Engineer: The target is a DUF2750 domain-containing protein from Alteromonadaceae: MAEAIDSTLLATIAQYTPEERLNYLVKEVVKHQQVWILTDNDGCVMLNTDDEDCAPVWPSEAFAQAWATGEWADCKAIAIELKTWRTRWTYGLEGDNVAIAAFPSDDEEGLVISAQEFDYELQQLINKKKVN
The starting antibody Fv, with heavy (HC) and light (LC) chains each numbered sequentially, is: VH: QVQLVQSGAEVKKPGASVKVSCKASGYTFTQYNIHWVRQAPGQGLEWMGRIYLYYGVTKYAPRLQDRVTMTRDTSTSTVYMELSSLRSEDTAVYYCARGTDDSNFVMYYWGQGTTVTVSS VL: DVVMTQSPLSLPVTLGQPASISCKSSQSLKLRYYPGPLNWFQQRPGQSPRRLIYEISNRDSGVPDRFSGSGSGTDFTLKISRVEAEDVGVYYCMQDLYPPFTFGQGTRLEIK

Predicted starting complex, target first:
């Protein structure tokens, strides 16, 4: 069972632009070394958009599980270790032409970016931490 | 060459706490997760949790989360695991472990183990 | 928690003969783009565990080719094509997809 999201954090994030949500997502993924996705009994949740399929991703279990309402209510959040994401998922998603939906919410679909673009943002933050 | 060297054996009474150290060498300390695994006498392995060393953020097994704390000291390249409110069933060998860059992920390099005995 | 169930729990084997250890998970470990979160460890008497196999079938560096892993979904197998005296110990499977990460209860391999 996911812990409840802090109400102060929810209020702050409610004010974020899609770009700010991506930035928050990247920071949390590198900090916690994991990417959250949703699964059901048959596999990973994918979203269909007008032009492409998207894999939605979240910064925490709580955010992923909070999104899982309605038709998604039986889905479970799981964490993919960051190393696995970068070495397997990034290339698999690119190979299948599946984009990333970065940190969607009830009111906002999140930025849709390529798996490669998401990996670039991760690498930039990882590189910054190595230098520091 | 990666090495994980743990602190020595401990004997504790029920209700006390124990803090086991795991000193790392042979790699850049902060870019890895360190896992803790314990093994009760004659029993199998139990994953206790992990700590990501750069930020000090942790993930604990739910069964232990109320009693376990993992911390690190980057200046000494040392990870600590503290278990409180000890019971006789906490008697075990405690291991720290790290994954590799290439072979992906968990528990390739292991410390030598630290025996913790909890007895009245 | 995902329960990992090994069989047999005790495995006496004659030197030079094959050995096979089964590991079953309580739920599928199959996930798109995840090559298989199933690992095998060996623990020789008095030693720390040693990883043998990661991602179902990949041998770690220095692991003899007589060890092989296979399986998918819920059913996994470690095979030793020709048991040697140095193979005595306890073998554990472990899944690393669903926290908490969980080990099988272990299979003790002994020479008859």
């Amino acid at each position: 069972m996911a812990e409840a999201i802090d109400s102060t954090l929810l209020a702050t994030i409610a004010q974020y632009t899609p770009e700010e949500r991506l930035n928050y997502l990247v920071k949390e993924v590198v900090k916690h070394q994991q990417v959250w996705i949703l699964t059901d009994n048959d596999g990973c949740v994918m979203l269909n958009t007008d032009d492409e399929d998207c894999a939605p991703v979240w910064p925490s279990e709580a955010f992923a599980q909070a999104w899982a309402t309605g038709e998604w209510a039986d889905c479970k959040a799981i964490a993919i270790e960051l190393k696995t994401w970068r070495t397997r998922w990034t290339y698999g998603l690119e190979g299948d032409n599946v984009a990333i939906a970065a940190f969607p919410s009830d009111d906002e679909e999140g930025l849709v970016i390529s798996a490669q673009e998401f990996d670039y943002e991760l690498q930039q933050l990882i590189n910054k931490k190595k230098v520091n | 060459q990666v090495q994980l060297v743990q602190s020595g054996a401990e004997v504790k009474k029920p209700g006390a706490s124990v803090k086991v150290s795991c000193k790392a060498s042979g790699y850049t300390f902060t870019q890895y997760n360190i896992h803790w695994v314990r093994q009760a006498p004659g029993q199998g392995l139990e994953w206790m949790g992990r700590i990501y060393l750069y930020y000090g953020v942790t993930k604990y097994a739910p069964r232990l989360q109320d009693r376990v704390t993992m911390t690190r000291d980057t200046s000494t390249s040392t990870v600590y695991m503290e278990l409180s409110s000890l019971r006789s069933e906490d008697t075990a060998v405690y291991y720290c472990a790290r994954g590799t860059d290439d072979s992906n992920f968990v528990m390739y390099y292991w410390g030598q183990g630290t025996t913790v005995t909890v007895s009245s | 928690d995902v329960v990992m169930t090994q069989s047999p729990l005790s495995l006496p084997v004659t030197l030079g003969q094959p050995a096979s250890i089964s590991c079953k998970s309580s739920q599928s470990l199959k996930l798109r783009y995840y090559p298989g979160p199933l690992n095998w460890f060996q623990q020789r008497p008095g030693q720390s565990p040693r990883r043998l196999i990661y991602e179902i079938s990949n041998r770690d560096s220095g692991v003899p080719d007589r060890f092989s892993g296979s399986g998918s979904g819920t059913d996994f197998t470690l095979k030793i094509s020709r048991v040697e005296a140095e193979d005595v110990g306890v073998y554990y499977c472990m899944q690393d997809l669903y926290p908490p990460f969980t080990f099988g209860q272990g299979t003790r391999l002994e020479i008859k």

Analyst: All the structures and binding outcomes here are computed predictions, not measurements.

Engineer: What does LC L31K, in CDR-L1, do?

Analyst: It ranks worse than the start. The leucine rests against target C44, I78 and W89, a hydrophobic patch. The lysine design has no reliable predicted pose, but burying a charge among those residues is probably costly.

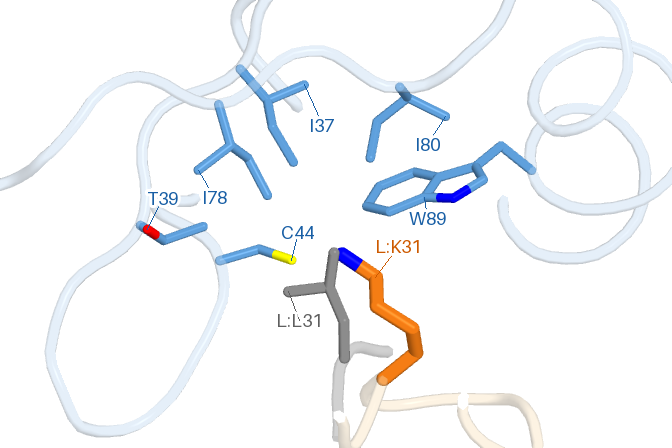
LC L31K is overlaid on the earlier pose near target C44, I78 and W89, with the old side chain gray, the new one orange and target residues blue. Dashes in these pictures mark polar contacts in a single prediction; the description keeps to bonds found in a majority of the models.

Engineer: What about HC R50N, in CDR-H2?

Analyst: Computed binding goes down relative to the start. The arginine hydrogen-bonds to target Q34 and forms a salt bridge with target E81, both on strands. Where asparagine would sit is uncertain, but a shorter, neutral side chain cannot supply that charge pairing.

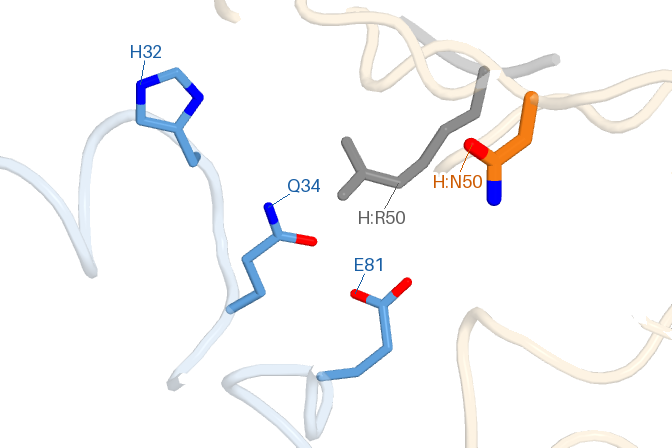
HC R50N is shown with target H32, Q34 and E81.

Engineer: And LC F101K, in CDR-L3?

Analyst: It is predicted to be tolerated, ranking about level with the start, and is not carried forward. The phenylalanine only grazes target E81, and lysine finds no lasting contact. Elsewhere, LC L31 loses its packing with target I78, as does LC R32 with target M46, at no apparent cost.

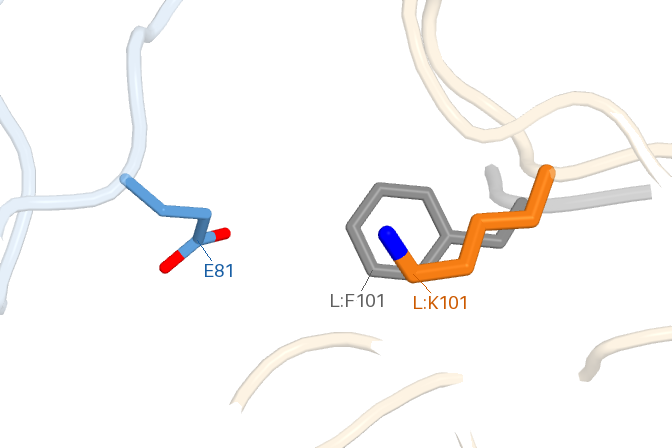
LC F101K is shown with target E81.

Engineer: How does HC Y52S fare in CDR-H2?

Analyst: It underperforms the start in silico. The tyrosine lies against Q33, in a target loop, and hydrogen-bonds to it. The serine design cannot be placed with confidence. Serine keeps a hydroxyl, but likely lacks the reach and packing surface that the ring provides.

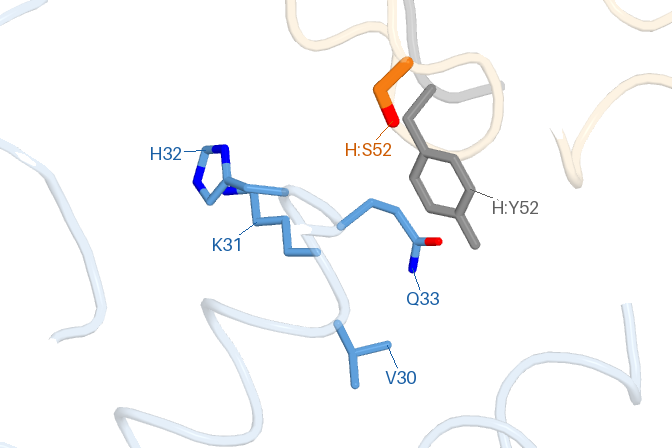
HC Y52S appears beside target K31, H32 and Q33.

Engineer: What happens with LC Y34R, in CDR-L1?

Analyst: This design ranks worse than the start. The tyrosine packs against T84 on a target helix, while the arginine's contacts are unresolved. Trading a flat ring for a flexible, charged chain may forfeit that fit.

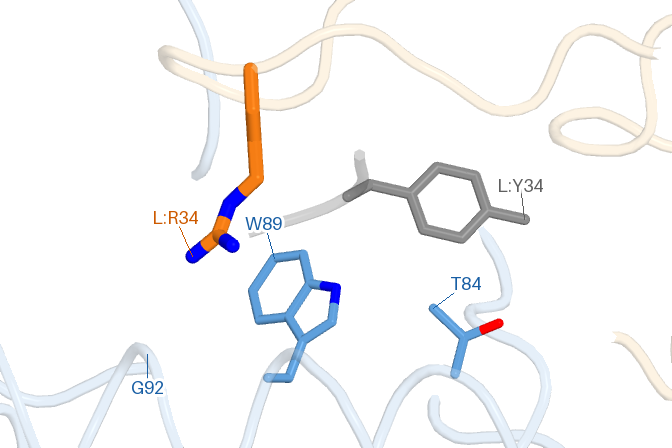
LC Y34R is overlaid on the earlier pose with target T84, W89 and G92.

Engineer: And HC V57W, in CDR-H2?

Analyst: Against the start, it is predicted to be damaging. Valine sits against the helical target residues K31 and H32. No dependable complex emerges with tryptophan, whose ring system may be too large for the space.

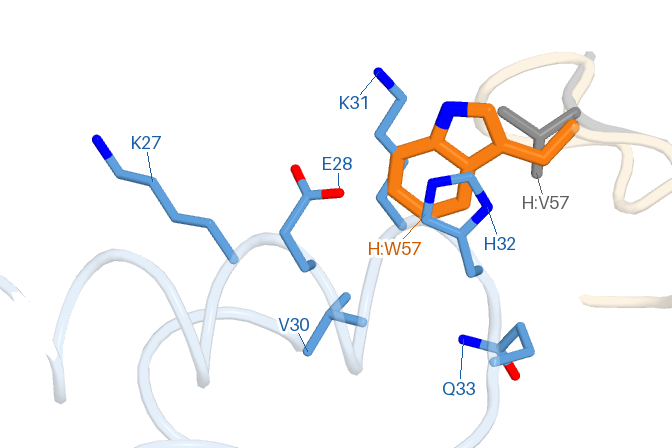
HC V57W is overlaid on the earlier pose near target K31 and H32.

Engineer: What does HC R50S give?

Analyst: It ranks worse than the start. Serine has no trustworthy pose to compare with arginine's bonds to target Q34 and E81. Together with the asparagine design, this suggests that polarity alone is insufficient, and that length, positive charge or both matter.

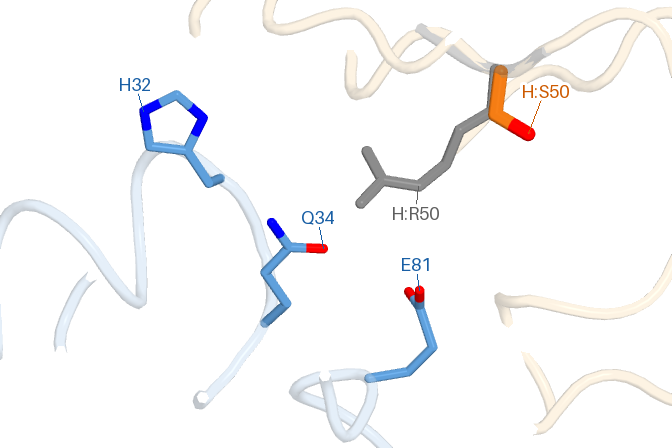
HC R50S is overlaid on the earlier pose with target H32, Q34 and E81.

Engineer: How about HC V57G?

Analyst: Computed binding goes down from the start. The pose is uncertain, but glycine has no side chain to replace valine's packing against target K31 and H32. Since tryptophan also underperforms, the position seems to suit a moderate size.

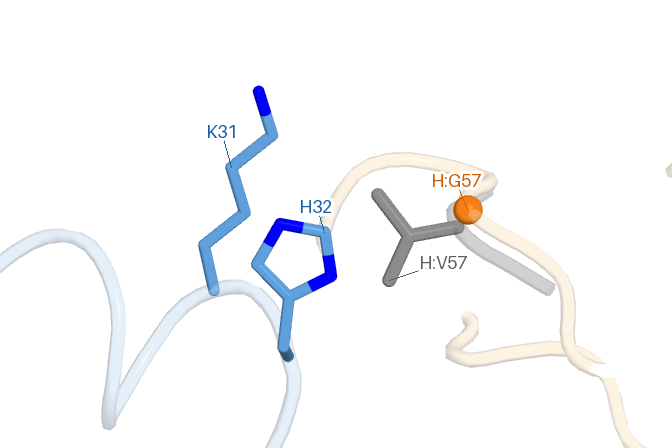
HC V57G is overlaid on the earlier pose beside target K31 and H32.

Engineer: What is the result of LC Y33M, in CDR-L1?

Analyst: It underperforms in silico, so the start remains the best design so far. The tyrosine lies across target W89, G92, L93 and D96, a helical surface, and hydrogen-bonds to D96. Methionine's placement is unclear. It is hydrophobic but lacks both ring and hydroxyl, which may explain the drop.

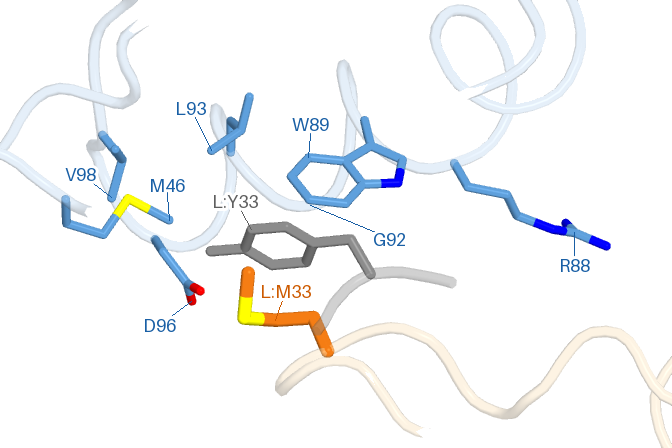
LC Y33M is overlaid on the earlier pose with target W89, G92, L93 and D96.

Engineer: And HC Q31D, in CDR-H1?

Analyst: It ranks better and becomes the best design so far. Glutamine brushes target K130, whereas aspartate brushes target K83, and HC Y55 loses its hydrogen bond to target K129. These contacts do not explain the gain, though a negative charge may suit the nearby lysines.

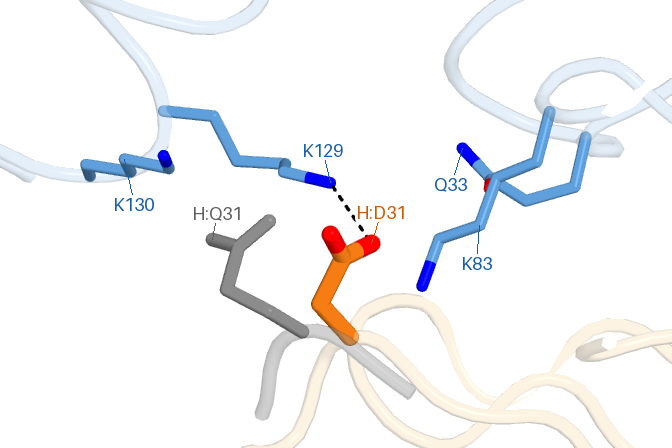
HC Q31D is shown with target Q33, K83, K129 and K130.

Engineer: On that background, what does LC L31F do?

Analyst: It ranks far worse and is dropped. In the best design so far, the leucine nestles against target W89, while the phenylalanine design yields no convincing pose. With lysine also unfavorable, the site probably needs leucine's size and shape as well as its hydrophobicity.

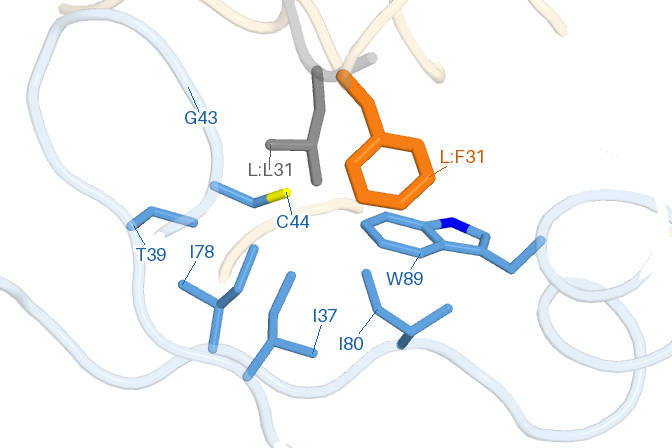
LC L31F is overlaid on the earlier pose near target C44, I78, I80 and W89.

Engineer: What about HC N33F, in CDR-H1?

Analyst: Computed binding goes up sharply, and the edit joins HC Q31D in the best design so far. Asparagine makes no consistent target contact, but phenylalanine packs against target Q33. In CDR-H3, HC S103 also gains a hydrogen bond to target E81, as do the backbones of HC N104 and F105. The ring may fill unused space and help settle that neighboring loop.

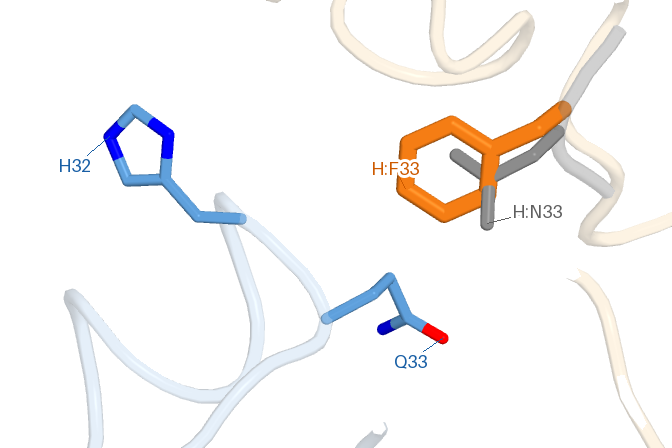
HC N33F appears with target H32 and Q33.

Engineer: How does LC Y33D compare with that design?

Analyst: It is predicted to be severely damaging and is not kept. Here the tyrosine covers target R88, W89, G92, L93 and D96, hydrogen-bonding to D96 and the G92 backbone. Aspartate cannot be positioned reliably. Like methionine, it presumably gives up the ring's packing, and it may also repel target D96.

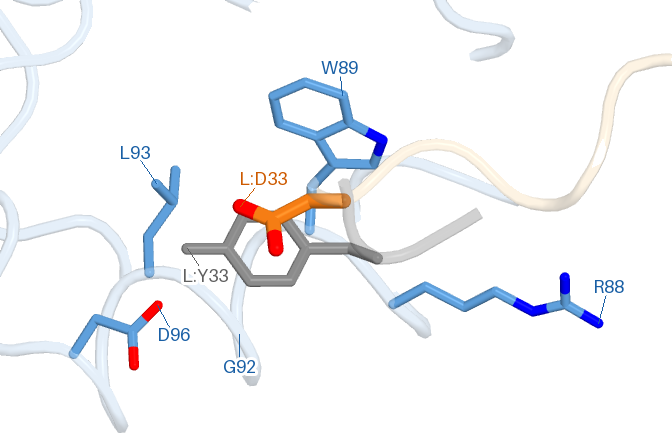
LC Y33D is shown with target R88, W89, G92, L93 and D96.

Engineer: And LC P99Y, in CDR-L3?

Analyst: It outperforms the best design so far by a wide margin in silico and is kept. Proline has no stable target contact, whereas tyrosine hydrogen-bonds to Q34 and packs against W36 on a target strand. A ring tipped with a hydroxyl seems well matched to this aromatic and polar pair.

CDR-H3 contacts shift too. The HC T100 backbone gains a hydrogen bond to target K83, and HC N104 packs against target E81, while HC S103 and F105 lose their hydrogen bonds to E81.

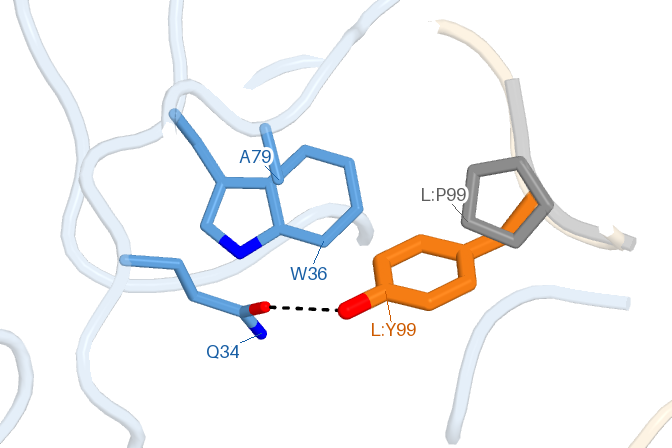
LC P99Y is shown with target Q34, W36 and A79.

Engineer: Which design ranks best overall?

Analyst: The one combining HC Q31D/N33F with LC P99Y. It ranks far better than the start and has a confidently predicted interface, where HC D31 now forms a salt bridge with target K129.

Its sequence is: VH: QVQLVQSGAEVKKPGASVKVSCKASGYTFTDYFIHWVRQAPGQGLEWMGRIYLYYGVTKYAPRLQDRVTMTRDTSTSTVYMELSSLRSEDTAVYYCARGTDDSNFVMYYWGQGTTVTVSS VL: DVVMTQSPLSLPVTLGQPASISCKSSQSLKLRYYPGPLNWFQQRPGQSPRRLIYEISNRDSGVPDRFSGSGSGTDFTLKISRVEAEDVGVYYCMQDLYYPFTFGQGTRLEIK

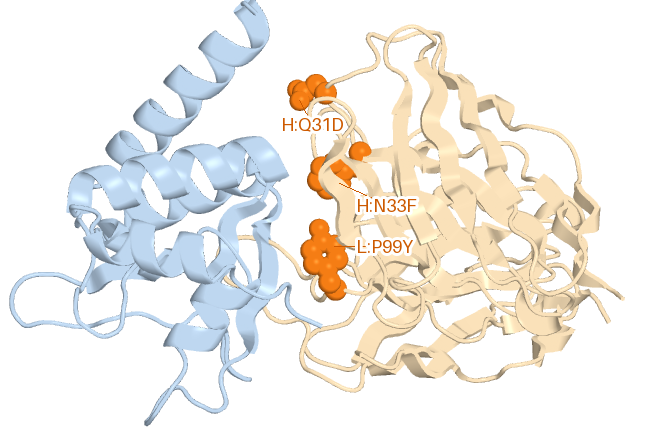
The whole final complex shows the target in pale blue, the binder in pale orange, and the HC Q31D/N33F and LC P99Y side chains as orange spheres.

Engineer: What does this target want from a binder?

Analyst: On the light chain, the predictions favor tyrosines at LC 33 and 34 against the target's helical surface from T84 to D96, leucine at LC 31 beside target W89, and tyrosine at LC 99 reaching target Q34 and W36.

On the heavy chain, they favor phenylalanine at HC 33 and tyrosine at HC 52 around target Q33, a long, positive arginine at HC 50 reaching target Q34, a compact valine at HC 57 against target K31 and H32, and aspartate at HC 31 near the target's lysines. Salt bridges from HC K59 to target E61 and LC E55 to target R88 also appear in the model, though no edit tests them.

The predictions disfavor short polar residues at HC 50 or 52, extremes of size at HC 57, lysine or phenylalanine at LC 31, and loss of the rings at LC 33 or 34. The largest computed gains come from keeping those established side chains and adding aromatic ones where the binder previously made no steady contact.